# Designing a minibinder for a bacterial PilZ domain-containing protein

The target is a PilZ domain-containing protein from bacteria.

Target sequence: MRKRPIALPLLVHDFSHARVEAVAVGPRREVTLSVSPLVWDGGAGRYAAPVPVRFGEIENVSEVSAFFAGAPHARSELAWLRYADHPRSRPGGLFLELAFERVDVRIVVRCSRLMVGDPDPAR

Starting binder sequence: MRRRRRRRREERREEIIELFEELLRALASGDDEELEEVLRELMEYMDNEEFRRLFERLMRVLSPEIREKLKKLFEEVERRRRQ

Backbone model:
């Protein structure tokens, strides 16, 4: 059980057109999304079991928290989650861009890392 | 033997992915010295099949702005290798 976490989880997880089921703001500027990926099975799309998508030590945590609190219904269907550039970068950080199907808005999460874990545990 | 070959492929894949992470962080920070160091290390993998597969996957998960930056960097590295 000595597997190292993958450094760039989006290389193995595709959250395009996924559904955000829940958002939790944690301690130490952490935000966790419970995300159901869209998977294709014989040409038909379905939502797979939700997985936790965690953003650690978010620089702009107040902005990210307010973003998801402001319009939770409209901001539950991802168009994509991807690695991004930011004009005012800080050393050592990662930038994750989220875009949504229902609204023409985007948010960049500036964080120390992105972690994608096992499927959400039962609540 | 199959187990040893599989372990080596996983280690190489992890090394390439970690270098991609360092590359993205160096681009974000604007640290040209760090960027050049990471690119030199990546050059050792540029003819590797696993690198090419992972690079193609990386390009699909980048925003257009950073994708274009990486394309330009890759073209410049390739040009230097041909000299």

All structures and binding outcomes here are computational predictions, and none has been measured experimentally.

## Trial 1: I17L and V61L

What happens when leucine replaces the binder's Ile17 in helix 1 and Val61 in helix 3?

Result: The variant is a far poorer predicted binder than the starting design, which remains the working design. Ile17 lies against the target's Ile6, Ala7, Leu8 and Leu11, while Val61 contacts Leu10 and Tyr83 and shares a backbone hydrogen bond with Tyr83. The variant cannot be reliably docked. Both positions stay hydrophobic, so shape may matter at one or both.

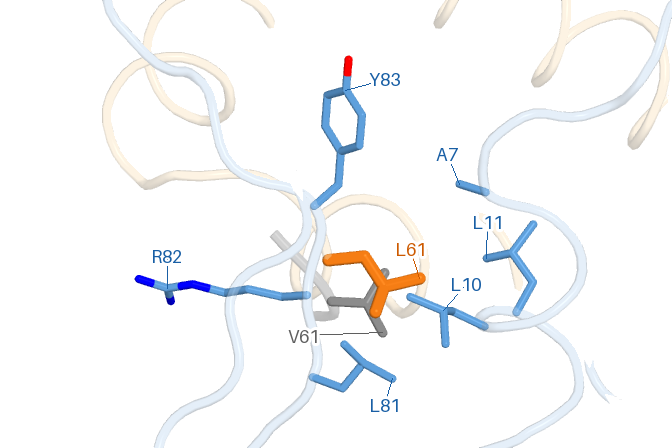
V61L near target Leu10, Leu11 and Tyr83, with the old side chain gray, the new one orange and target residues blue. Only one of the repeated predictions is pictured each time, with dashes for its possible hydrogen bonds; the description keeps to bonds found in a majority of the models.

## Trial 2: E21Q and L54V

How does the binder respond to a neutral amide at position 21 in helix 1 and a smaller hydrophobe at 54 in helix 3?

Result: It becomes a much poorer predicted binder, and both mutations are dropped. Glu21 rests against the target's Ala7 and Leu8, and Leu54 grazes Leu11. The variant has no dependable placement, so the cause is unclear.

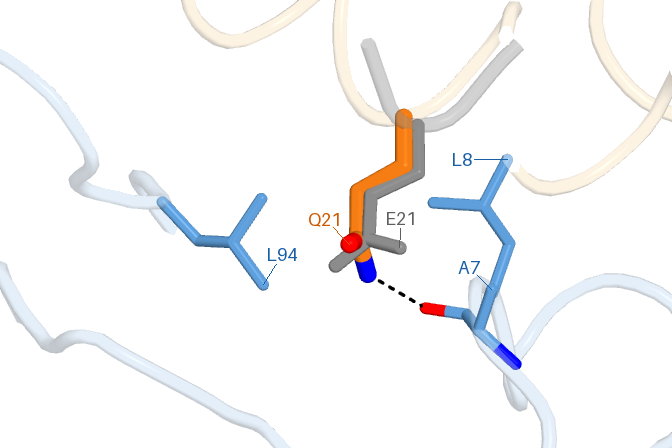
E21Q beside target Ala7, Leu8 and Leu94.

## Trial 3: E21G, R25A, A28V and S63D

What follows from shrinking residues 21 and 25, enlarging 28 on the same helix, and making loop residue 63 acidic?

Result: This is a better predicted binder, and it becomes the working design with all four mutations. The binder shifts on the target. Gly21 forms a backbone hydrogen bond with the target's Ile6. Ala25 also contacts Ile6, giving up arginine's hydrogen bonds to the Gly92 and Ser112 backbones. Val28 meets Gly92, Gly93 and Leu94, whereas alanine meets Phe95. Asp63 keeps serine's contacts with Arg82 and Ala84 and its backbone bond to Tyr83.

Elsewhere, the binder's Glu22 reaches the target's Pro5, and Arg57 gains hydrogen bonds to the backbone of Leu10 and His13. Losses include the salt bridge from binder Glu18 to target Arg4. Smaller side chains plausibly let helix 1 settle closer, though no single mutation can take the credit.

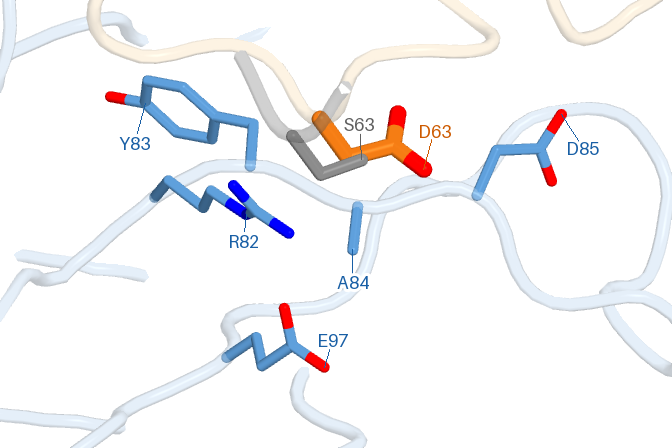
S63D alongside target Arg82, Tyr83, Ala84 and Asp85.

## Trial 4: E37K

Does reversing a charge in the binder's helix 2 matter?

Result: E37K makes a poorer predicted binder and is set aside. Glu37 only brushes the target's Arg2, and lysine makes no lasting contact. The binder's Val28 also loses target Gly92. An acid probably suits the neighborhood of Arg2 better than another positive charge.

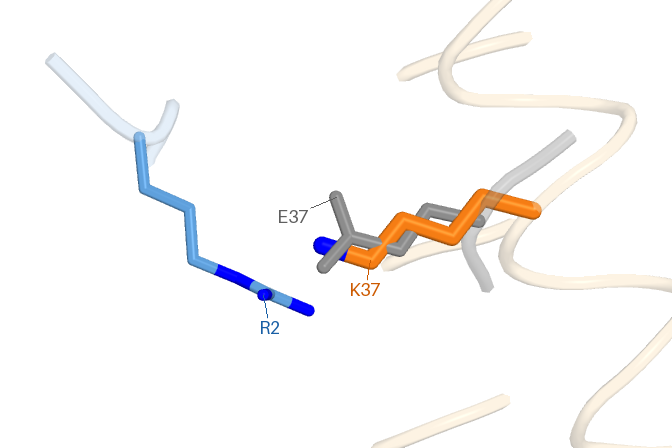
E37K with target Arg2.

## Trial 5: D63Y

What does an aromatic ring do in the binder's loop after helix 3?

Result: The design is a far poorer predicted binder, so Asp63 stays. Aspartate sits against the target's Arg82 and Ala84, its backbone bonded to Tyr83. With tyrosine, no convincing complex emerges. Since serine also makes those contacts, bulk is a likelier problem than lost charge.

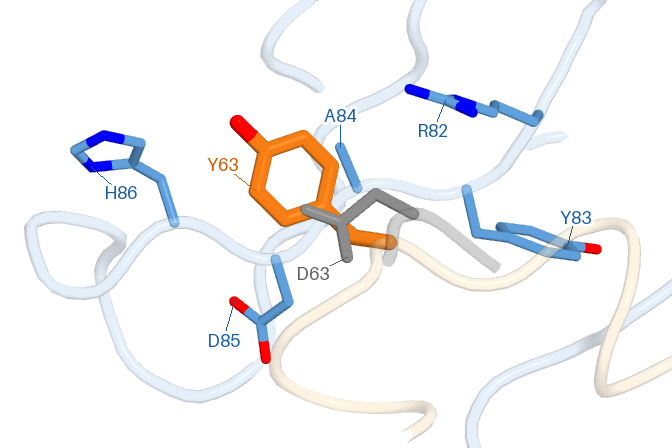
D63Y near target Arg82, Tyr83 and Ala84.

## Trial 6: E18Q and E34I

What if the binder trades an acid in helix 1 for an amide, and one in helix 2 for a hydrophobe?

Result: The pair gives a much poorer predicted binder and is discarded. Gln18 skims the target's Pro5 as glutamate does, and Ile34 keeps glutamate's contact with Arg2. These contacts do not explain the drop, although less negative charge near the target's basic N-terminal segment might contribute.

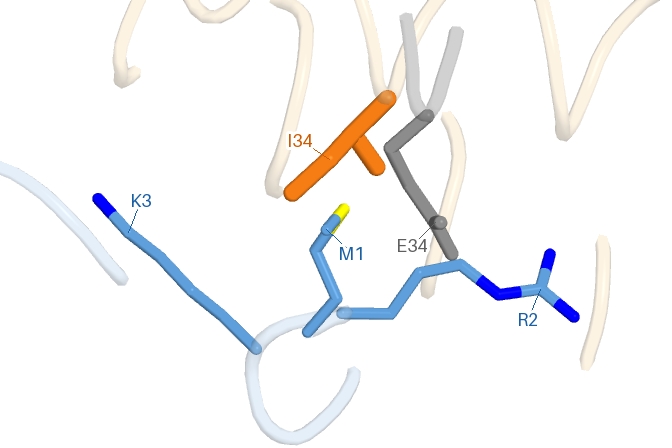
E34I beside target Met1, Arg2 and Lys3.

## Trial 7: A25V, E34L, D63N and I66L

How does the binder fare with valine at 25, leucine at 34, a neutral amide at 63 and leucine at 66 in helix 4?

Result: It is a poorer predicted binder, and none of these mutations is kept. Val25 only grazes the target's Ile6, where alanine sits snugly, and Leu34 leaves Arg2 for a faint contact with Met1. Asn63 keeps the Tyr83 backbone bond and hydrogen-bonds to Glu97, but loses Arg82. Leu66 adds Tyr83 to its contacts with Ala84 and Asp85.

Despite some further gains, the backbone bond from binder Gly21 to target Ile6 disappears, as does Arg57's bond to target Leu10. Valine may push helix 1 outward, but its effect is not isolated.

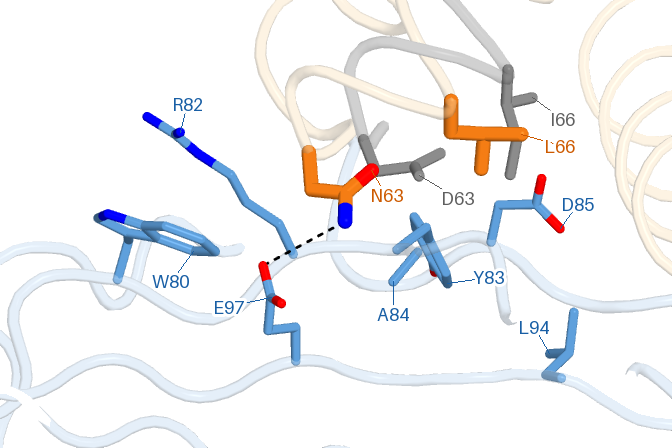
D63N and I66L with target Arg82, Tyr83, Ala84, Asp85 and Glu97.

## Trial 8: E22Q and K69H

What comes of glutamine at position 22 in helix 1 together with histidine at 69 in helix 4?

Result: A poorer predicted binder emerges, leaving the working design unchanged. Gln22 retains contact with the target's Arg2 and Pro5, but a hydrogen bond replaces glutamate's salt bridge to Arg2. His69 loses lysine's light touch on target Asp85. Weaker charge pairing at either site could be responsible.

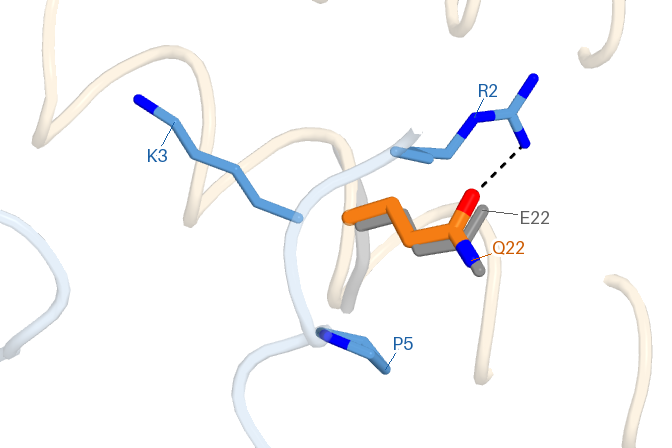
E22Q near target Arg2, Lys3 and Pro5.

## Trial 9: R13K and L24K

How do lysines at positions 13 and 24 of helix 1 affect the binder?

Result: They make it a far poorer predicted binder, with no reliable docking, and are not retained. Arg13 merely brushes the target's Val12, whereas Leu24 nestles against Leu8 and Leu94. Placing a charge among those leucines is the likelier cause, though the mutations are not separated.

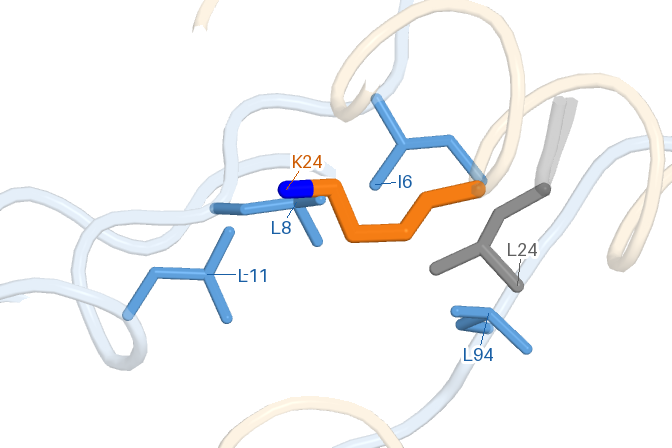
L24K, overlaid on the working design's pose, with target Ile6, Leu8, Leu11 and Leu94.

## Trial 10: E41N

What happens when a shorter, neutral side chain replaces Glu41 in the binder's helix 2?

Result: The variant is a poorer predicted binder, so Glu41 remains. Glutamate forms a salt bridge with the target's Arg2, while asparagine has no persistent partner. Binder Gly21 also loses its bond to target Ile6, and Val28 its contact with Gly92. This suggests that the salt bridge helps seat neighboring helix 1.

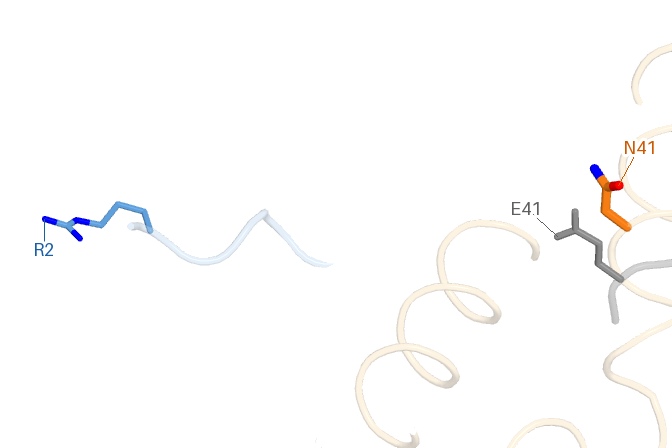
E41N with target Arg2.

## Trial 11: R12M

What is the effect of exchanging arginine for methionine early in helix 1?

Result: R12M yields a better predicted binder and joins the working design. Neither side chain makes sustained contact with the target, so contacts do not explain the gain. Removing a charge from this arginine-rich stretch might reduce repulsion within the binder.

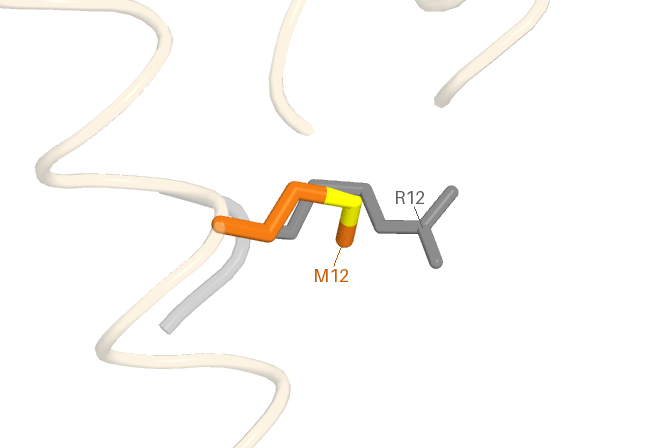
R12M, with no target residue close enough to be drawn.

## Trial 12: D63Y

How does tyrosine at loop position 63 behave with Met12 in place?

Result: Again the variant is a far poorer predicted binder, and Asp63 stays. No trustworthy complex replaces the one in which aspartate lies along the target's Arg82, Tyr83 and Ala84. The repeat supports the idea that this site has little room for a ring.

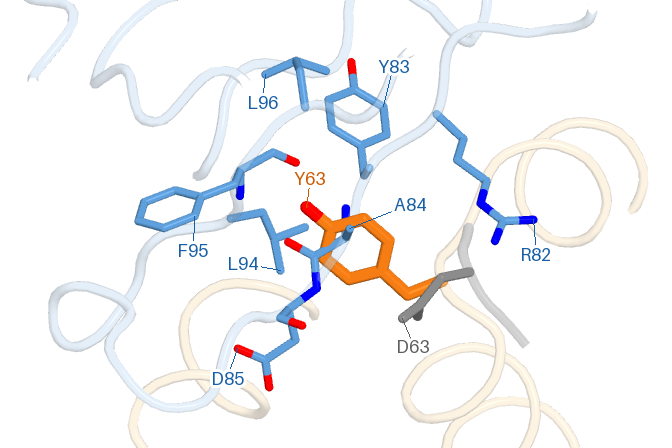
D63Y, overlaid on the working design's pose, near target Arg82, Tyr83 and Ala84.

## Trial 13: F20L and R57E

What if the binder loses a ring in helix 1 and reverses a charge in helix 3?

Result: The outcome is a much poorer predicted binder, which cannot be confidently placed and is dropped. Phe20 lightly touches the target's Leu8 and Leu11. Arg57 contacts Leu11, hydrogen-bonds to the backbone of Leu10 and His13, and forms a salt bridge with Asp14. Glutamate cannot donate those hydrogen bonds and would probably repel Asp14, though F20L may also contribute.

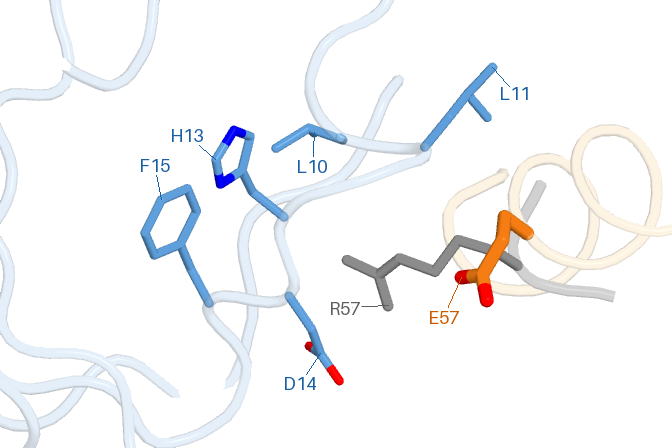
R57E near target Leu10, Leu11, His13 and Asp14.

## Trial 14: E22D

Does it matter if the acid at binder position 22 is one carbon shorter?

Result: E22D gives a far poorer predicted binder and is left behind. In the current working design, Glu22 lies against the target's Met1 and Pro5. Aspartate holds neither, and neighboring Gly21 loses its backbone bond to target Ile6. With charge unchanged, shorter reach or aspartate's weaker preference for helices may be the cause.

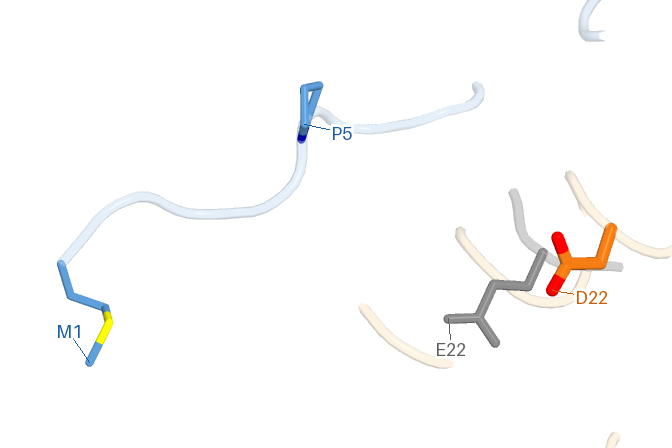
E22D with target Met1 and Pro5.

## Trial 15: S29E

What does a longer, acidic side chain do at position 29 of helix 1?

Result: It makes a poorer predicted binder, so Ser29 is kept. Serine just grazes the target's Gly92, while glutamate contacts Lys3, Pro91 and Gly92. The added contacts do not account for the decline, but partly burying a charge against this loop could be costly.

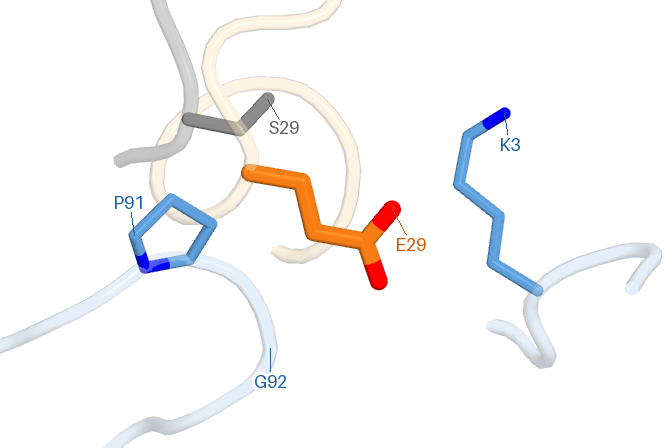
S29E beside target Lys3, Pro91 and Gly92.

## Trial 16: I17L and R57A

How does the binder fare with leucine at 17 and alanine at 57?

Result: It is a far poorer predicted binder with no credible docked arrangement, and neither mutation is kept. Ile17 and Arg57 both contact the target's Leu11. Alanine cannot supply arginine's hydrogen bonds or its salt bridge to target Asp14. However, I17L also appears in trial 1, so either mutation could be responsible.

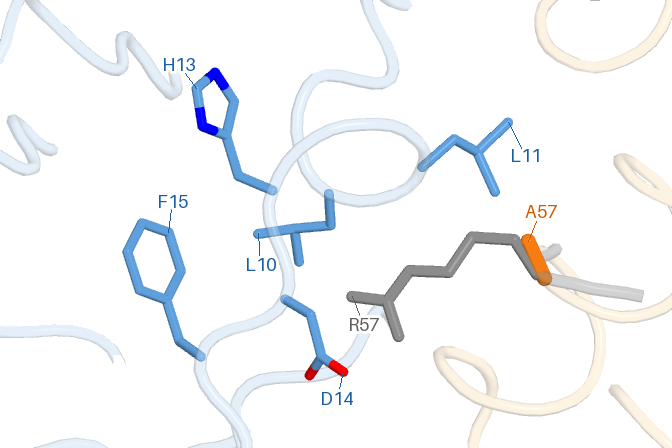
R57A near target Leu10, Leu11, His13 and Asp14.

## Trial 17: F20L and L54I

What follows from swapping one hydrophobe for another in both helix 1 and helix 3?

Result: The variant is a much poorer predicted binder and is set aside. Leu20 keeps phenylalanine's slight contact with the target's Leu8 but loses Leu11. Ile54 brushes Leu11 just as leucine does. Such small differences hardly explain the drop, and altered packing within the binder is one possibility.

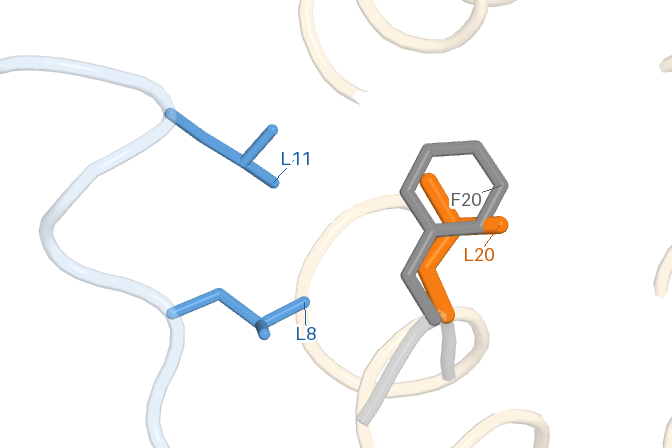
F20L with target Leu8 and Leu11.

## Trial 18: E18L and E22Y

What happens when leucine and tyrosine replace two acids a turn apart on helix 1?

Result: The pair produces a better predicted binder and enters the working design. Leu18 settles against the target's Pro5, which glutamate only skims. Tyr22 contacts Arg2, Arg4 and Pro5, in place of glutamate's Met1 and Pro5. Both offer nonpolar surface suited to proline, and an aromatic ring can lie along arginine side chains. Their separate contributions are unknown.

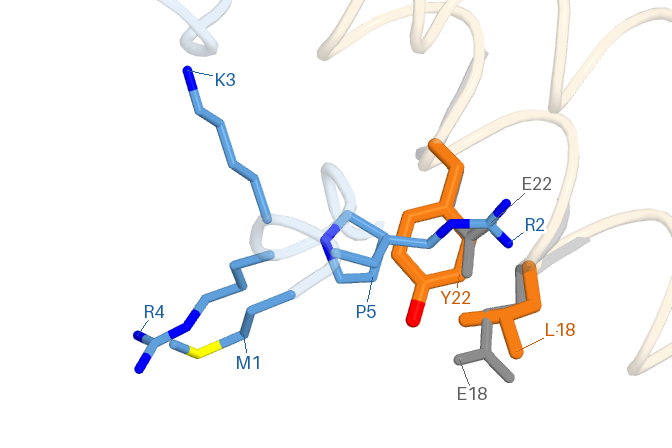
E18L and E22Y with target Arg2, Arg4 and Pro5.

## What this target wants from a binder

The best design overall carries R12M, E18L, E21G, E22Y, R25A, A28V and S63D. It is a far better predicted binder than the starting design, with a confidently modelled interface.

Final binder sequence: MRRRRRRRREEMREEIILLFGYLLAALVSGDDEELEEVLRELMEYMDNEEFRRLFERLMRVLDPEIREKLKKLFEEVERRRRQ

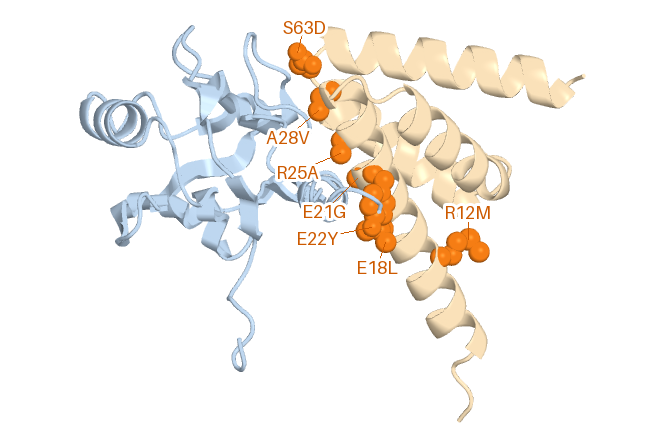
The final complex, with the target pale blue, the binder pale orange and side chains that differ from the start as orange spheres.

On the binder's helix 1, the predictions favor small residues at 21 and 25 beside the target's Ile6, and leucine and tyrosine at 18 and 22 around Pro5. Hydrophobic Ile17, Leu24 and Val28 cover the target's Leu11, Leu8 and Leu94, while small Ser29 meets Pro91. Methionine is preferred to arginine at 12, away from the interface.

On helix 2, they favor acids near the target's Arg2, where Glu34 and Glu41 form salt bridges. On helix 3, Arg57 and Leu58 contact the target's Leu11, although arginine's earlier polar bonds are absent from the final model. The binder's Val61, Leu62, compact Asp63 and Ile66 follow the target from Arg82 to Asp85, with backbone bonds from 61 and 63 to Tyr83.

Single mutations argue against tyrosine at binder position 63, aspartate at 22, glutamate at 29, lysine at 37 and asparagine at 41. With less certainty, because the changes come in pairs, the predictions also disfavor a charge at 24, replacing Arg57, and reshaping the hydrophobic side chains at 17, 20, 54 and 61.